Engineer: The target is the P/Homo B domain of the dibasic-processing endoprotease from Yarrowia lipolytica: VNNQTSFHSEVKTVSQKVKYNEPLKSVITVTRDDLDKVNFKRAEHITAVLNLEASYRGHVRVLLKGPRGVVSELAALRRDDRSKDGYDNWAFMSVAHWADEGEGDWELTVENTGEQDQVELVNWQLNVFGEQKD

The starting binder is a nanobody, numbered sequentially along its chain: QVQLVESGGALVQPGGSLRLSCAASGFTFSDAIMRWYRQAPGKEREWVAGISPSGNFISYEDSVEGRFTISRDDARNTVYLQMNSLKPEDTAVYYCAAIWIEYYRGPQAYWGQGTQVTVSS

This is the structural model for those sequences.
């Protein structure tokens, strides 16, 4: 018996640089109508798929705040991660939003902690997975 | 339907120049991150250069920075790699790649078939 469903947002195009110590915020709003189309009841996990460019990847922190105010850390600072590849179609997963009904604002925050670094948030997509209604 | 077709590879002398082109079709070019990779015989494919959809973020692998220039022409759905001061160690098959997200299909990544660059006296 399949009791699972998912909602996949439109892609949010951002294409903005993330300045040193000036967090960039981007919001995807999930509506009741969006959720009703997939018979969505409540979340078990989410993914945020990001395209993000960075000259020093480990200096980039990524947070996601759900509609109920719970914040999950999708990417932590990692001093030894000097990659110039950024995050290409990178699916970050979070279970911190378990049982969230899903409707409302999902806010992505990208922080650049490297004064000499270049960072750009290109785009992202929110995917919410969970139980379907009876 | 997605096609990435590289051209411009040739045999050149050390110190010479080449311009590679990658013609794209079958997707919205302006949404895609475009990248160049290369693979020398017996080696792993390595990243060379990238350009964001806006063109505002451009990056290079250390050994090519200052010698290679990536650019994009969204009107012609084409990404370029201008290669100057070529060295024998630049000898490789050069691949174009496109990376984007689609609403229904999710994350997408496609590669071209490659174009051979040979730097030899």

How does it sit?

Analyst: Its CDR3 lies against target Ser9 to Val11, Val49, Asp88, Asn89 and Gln125, while CDR2 covers target Glu53, Ala54 and the strand around Glu120. In CDR1, Arg35 forms salt bridges with target Glu53 and Asp88, and framework Trp47 and Asp62 meet target Lys84. All structures and effects here come from comparing computed models, not from measurement.

Engineer: What does E102D do in CDR3?

Analyst: Binder Glu102 only grazes target Val11 and Gln125. With the swap, predicted binding is weaker. The mutant has no reliable placement, and such light contacts don't explain why a shorter acid matters.

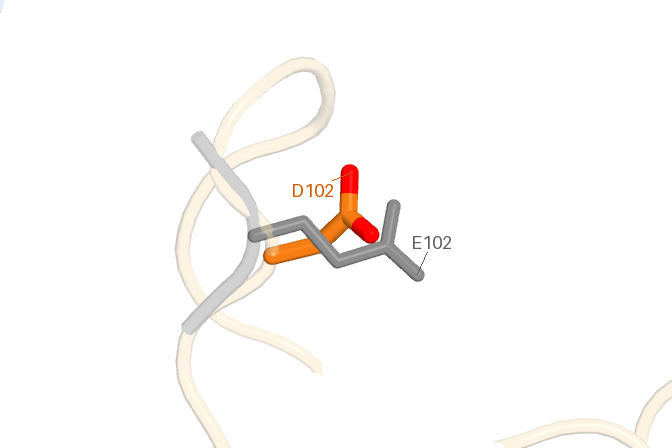
E102D, with no target residue near enough to draw; close-ups show old side chains in gray, new ones in orange and target residues in blue. In every panel, a dashed line is a polar contact in that particular model; a bond that most other predictions lack is treated as absent in the text.

Engineer: And I33Q in CDR1?

Analyst: Binder Ile33 rests against target Asn51 and Glu53. The swap is predicted to destabilize the complex relative to the start. No dependable pose emerges, but flexible, polar glutamine may fill that space less well than branched isoleucine.

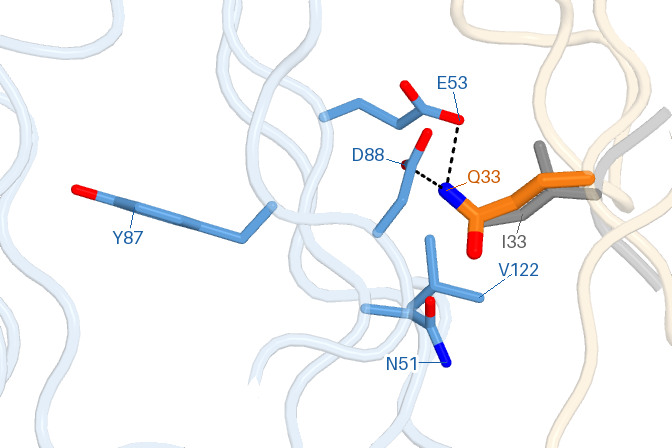
I33Q with target Asn51, Glu53, Tyr87, Asp88 and Val122.

Engineer: What about I99H?

Analyst: Ile99, in CDR3, leans on target Asp88 and Asn89. Predicted binding is far weaker than for the start. The binder's position becomes uncertain; perhaps a rigid ring fits poorly against this target loop.

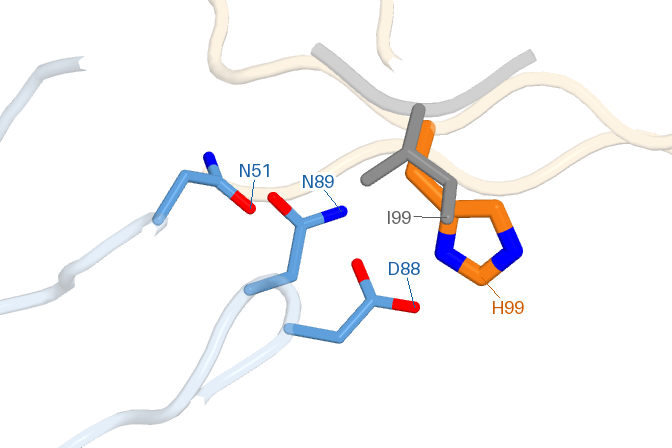
I99H with target Asn51, Asp88 and Asn89.

Engineer: How does W100H fare next door?

Analyst: Binder Trp100 hydrogen-bonds to target Asn89 through its backbone. This swap is predicted to be very harmful, and it leaves no trustworthy pose. A backbone bond doesn't explain a side-chain preference, though the large indole may support the shape of CDR3.

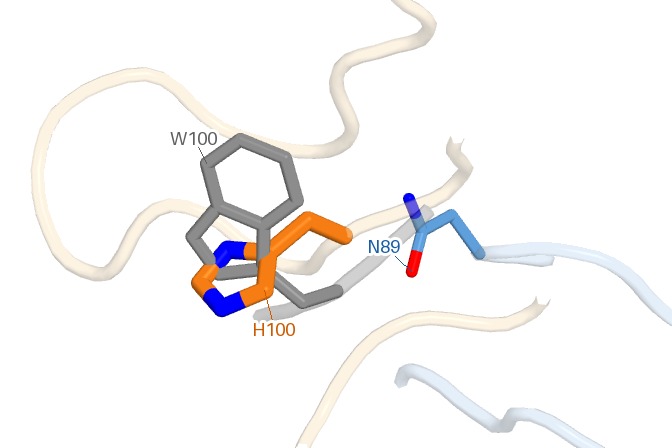
W100H with target Asn89.

Engineer: And Y103S, further along CDR3?

Analyst: Binder Tyr103 lies against target Ser9 and Glu10, and its backbone bonds to target Gln125. Predicted binding is much stronger, making this the best design so far. Ser103 keeps the Gln125 bond and the Glu10 contact, and adds hydrogen bonds to Glu10 and the backbone of target Val11. These probably suit this polar loop better than an aromatic ring does, even though binder Pro107 loses touch with target Val49.

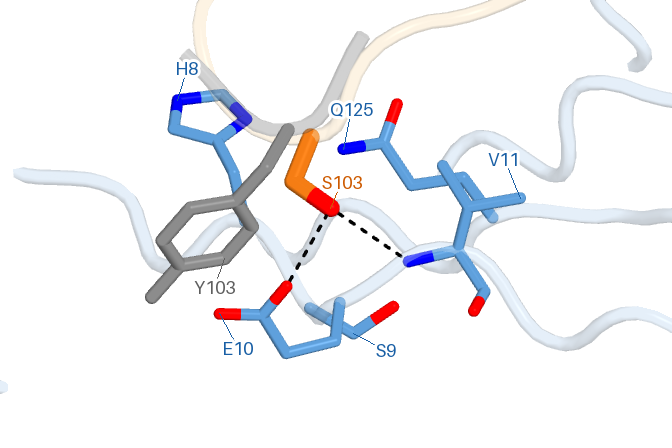
Y103S with target His8, Ser9, Glu10, Val11 and Gln125.

Engineer: With Ser103 kept, what about S59W, W100S and E102T together?

Analyst: Ser59 in CDR2 just brushes target Lys84. Binder Trp100 has its backbone bond to target Asn89, and binder Glu102 skims target Val11 and Gln125. The trio is predicted to destabilize the complex greatly and is dropped. There is no reliable pose to inspect. Losing tryptophan would fit the W100H result, but no single swap can be blamed.

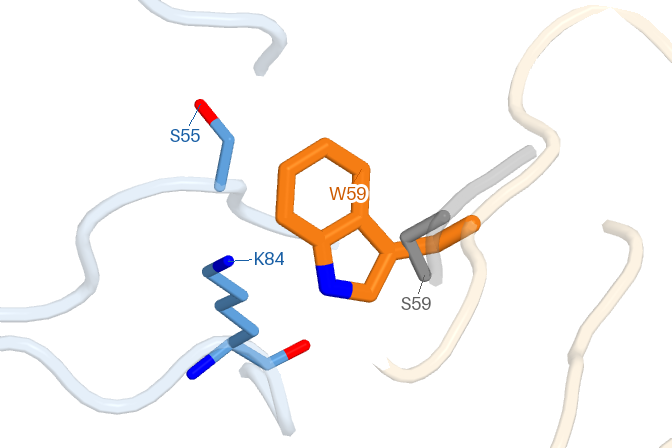
S59W with target Ser55 and Lys84.

Engineer: What happens with N56K in CDR2?

Analyst: Binder Asn56 is at the edge of contact with target Lys17 and Glu120. Predicted binding is weaker than for the best design so far. The binder adopts a different pose, in which Lys56 finds no lasting partner. Repulsion from target Lys17 is one possible cause.

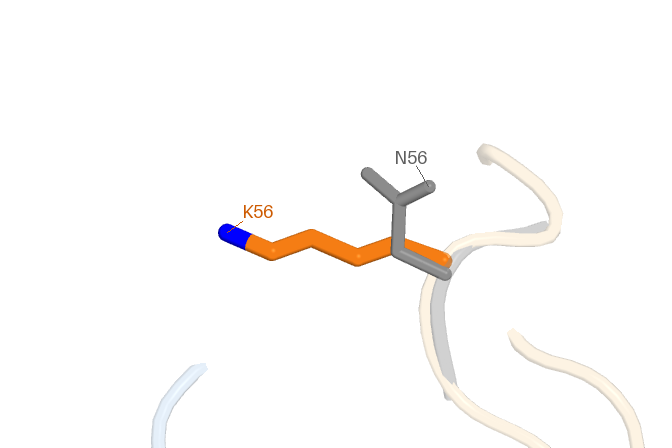
N56K, with the old binder laid onto the new pose and no target residue near enough to draw.

Engineer: And I99K, E102D and S103R, all in CDR3?

Analyst: Beforehand, binder Ile99 rests on target Asp88, Glu102 grazes target Val11 and Gln125, and Ser103 bonds to target Glu10, Val11 and Gln125. The combination is predicted to be helpful, and all three carry forward.

Lys99 forms a salt bridge with target Asp88, while Asp102 only brushes target Gln125. Arg103 keeps the Gln125 bond, lies along target His8 to Glu10, bonds to the His8 backbone and pairs with Glu10. Elsewhere, binder Ser52, Tyr104 and Pro107 gain packing, Ile33 loses some, and Arg35 and Ser54 lose hydrogen bonds. Matching the target's acids may help, but the credit can't be divided, and E102D alone is predicted to harm the starting design.

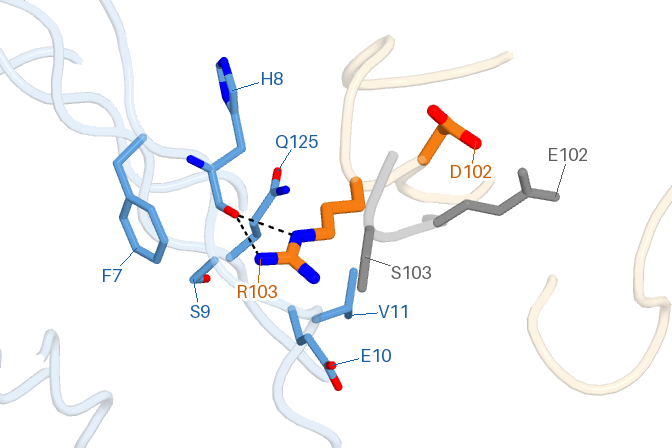
S103R and E102D with target Phe7 through Val11 and Gln125.

Engineer: From there, what do I51H, K99Y and D102T do?

Analyst: Ile51 in CDR2 scarcely reaches target Glu53. Binder Lys99 pairs with target Asp88, and Asp102 skims target Gln125. Predicted binding is far weaker, so none is kept. His51 makes no steady contact, Thr102 stays peripheral, and Tyr99 touches Asp88 without a salt bridge. Losing that charge pair is a plausible cause, though it isn't isolated and other contacts shift too.

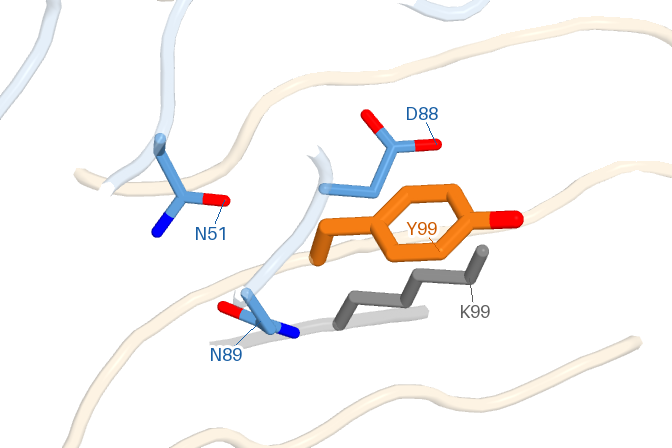
K99Y with target Asn51, Asp88 and Asn89.

Engineer: What about reversing a charge with R103D?

Analyst: Binder Arg103 spans target His8 to Glu10, with a salt bridge to Glu10. The swap is predicted to stabilize the complex slightly, giving a new best design so far. Asp103 still touches target Glu10 and bonds to Gln125, and it restores the hydrogen bond to the Val11 backbone. Binder Tyr104 leaves target His8. The salt bridge thus seems dispensable; what serine, arginine and aspartate share here is a hydrogen bond to the target's backbone.

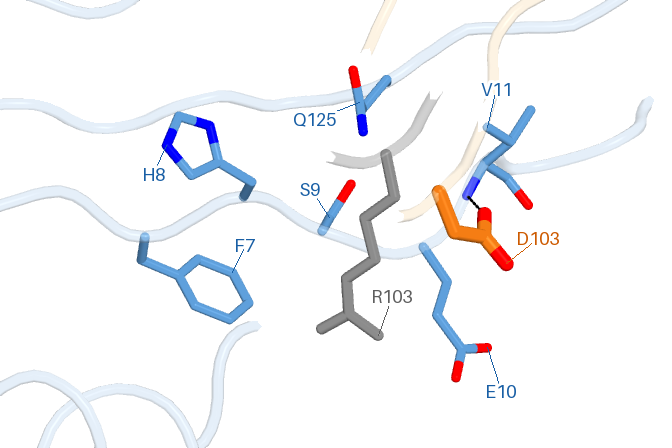
R103D with target Phe7 through Val11 and Gln125.

Engineer: And F57E, I101Y and D103L together?

Analyst: Phe57 in CDR2 covers target Glu53, Ala54, Gln118 and Val119. Ile101 in CDR3 nestles among target Val11, Val49, Trp124 and Gln125, and Asp103 has the bonds just described. This set is predicted to be very harmful and is discarded. With no credible pose, the reasons are guesses: glutamate puts an acid near target Glu53, tyrosine may crowd a hydrophobic patch, and leucine's side chain cannot hydrogen-bond.

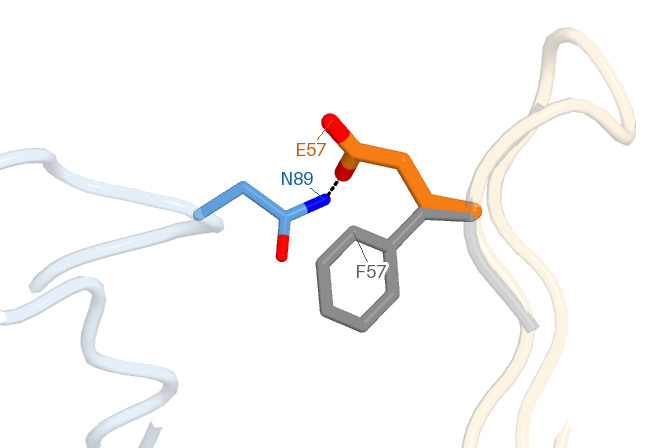
F57E with target Asn89, the old binder laid onto the new pose.

Engineer: What does D103S do alone?

Analyst: Binder Asp103 touches target Glu10 and bonds to Val11 and Gln125. The swap is predicted to be harmless, with no real gain, so Asp103 stays. Serine keeps those contacts and adds a hydrogen bond to Glu10, which suggests either small polar residue can do the job.

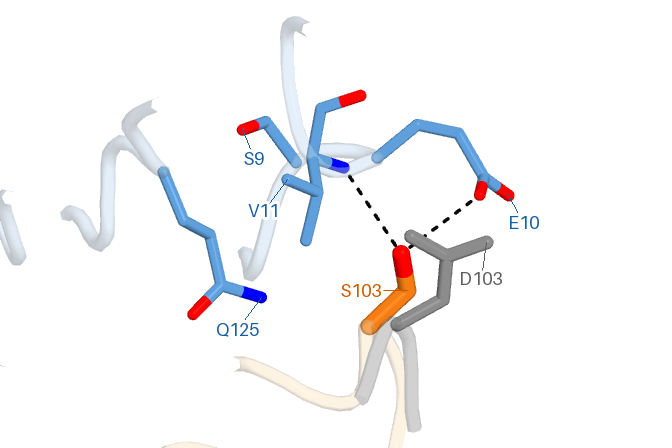
D103S with target Ser9, Glu10, Val11 and Gln125.

Engineer: How about R35Y in CDR1?

Analyst: Binder Arg35 bridges target Glu53 and Asp88. Replacing it is predicted to destabilize the complex severely. The mutant has no convincing placement, probably because neutral tyrosine cannot balance the neighbouring acids.

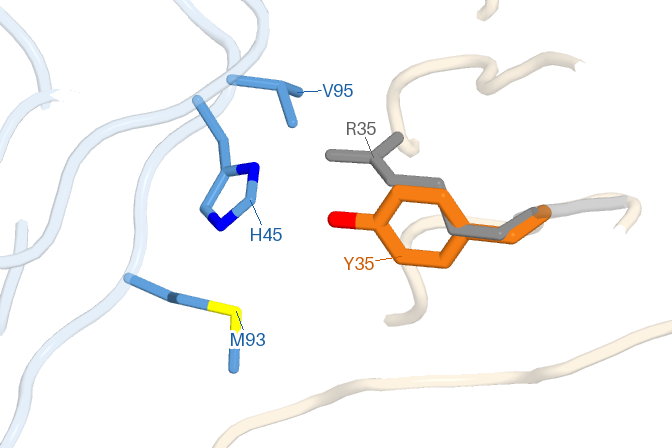
R35Y with target His45, Met93 and Val95, the old binder laid onto the new pose.

Engineer: And I33A, W100F and D103S?

Analyst: Binder Ile33 rests on target Asn51, Trp100 bonds to target Asn89, and Asp103 meets target Glu10, Val11 and Gln125. Predicted binding is much weaker than for the best design so far. Ala33 merely grazes target Asp88, Phe100 keeps the backbone bond, Ser103 bonds as before, and binder Phe57 loses target Val119. Since D103S alone changes little, the cost probably comes from reduced bulk at binder position 33, 100 or both.

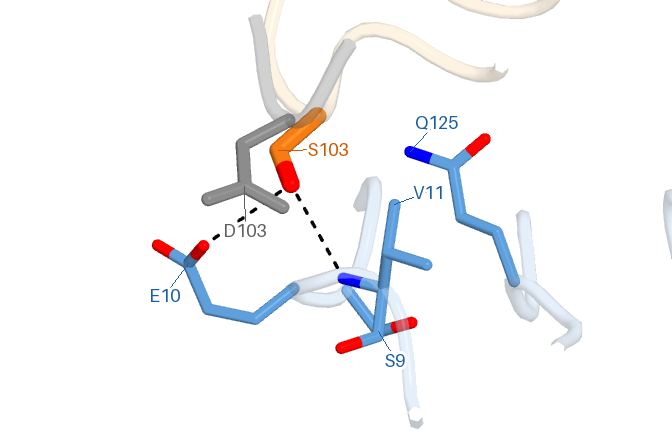
D103S in the combined mutant, with target Ser9, Glu10, Val11 and Gln125.

Engineer: What about P53E in CDR2?

Analyst: Binder Pro53 sits against target Val122. The swap is predicted to be very harmful. Yet the new glutamate keeps that contact and adds a hydrogen bond to target Ser15. Binder Ile33 and Arg35 also gain contacts, while Ser52 loses target Glu53, Glu65 its salt bridge to target Lys84, and Ile101 its contact with target Trp124. Proline's rigidity may hold CDR2 in a shape that suits the wider interface.

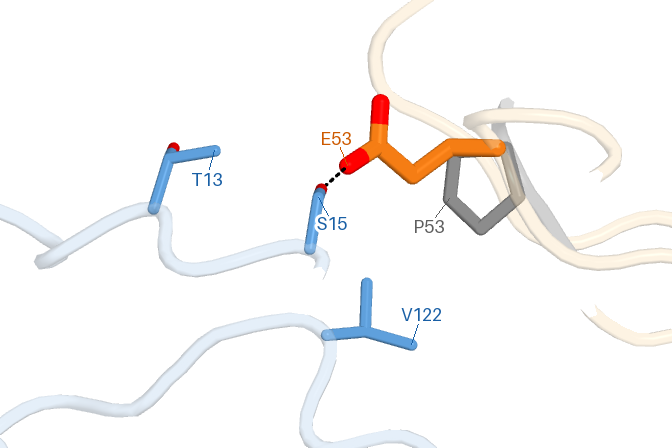
P53E with target Thr13, Ser15 and Val122.

Engineer: Which design is best overall?

Analyst: The one carrying I99K, E102D and Y103D. Its predicted binding is far stronger than the start's, and its interface is modelled with confidence.

Its sequence is: QVQLVESGGALVQPGGSLRLSCAASGFTFSDAIMRWYRQAPGKEREWVAGISPSGNFISYEDSVEGRFTISRDDARNTVYLQMNSLKPEDTAVYYCAAKWIDDYRGPQAYWGQGTQVTVSS

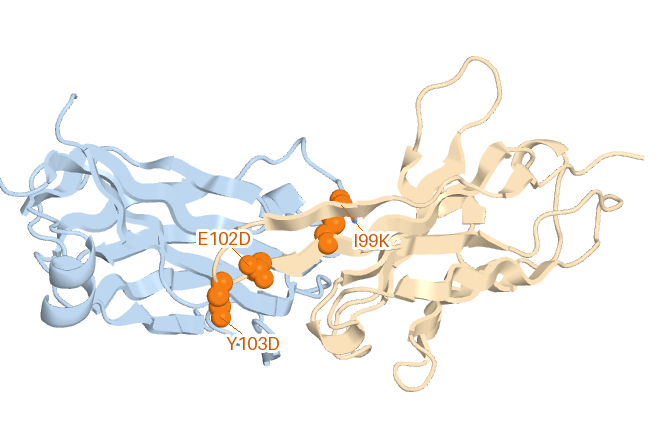
The final complex, with the target in pale blue, the binder in pale orange and side chains that differ from the start as orange spheres.

Engineer: So what does this target want from a binder?

Analyst: The predictions favor positive charge facing target Glu53 and Asp88: arginine at binder position 35 and probably lysine at 99, though the lysine is never tested alone. At binder position 103, they favor a polar side chain that can hydrogen-bond to the target's backbone, with serine and aspartate about equal.

They also favor keeping binder Ile33 for packing, and Pro53 and Trp100, perhaps for loop shape. Binder Phe57 and Ile101 supply broad nonpolar contact, although they are only swapped in combination, and framework Trp47, Asp62 and Glu65 surround target Lys84.

In the binder, the predictions argue against rings at 99, smaller residues at 100, tyrosine at 35, glutamate at 53 and lysine at 56.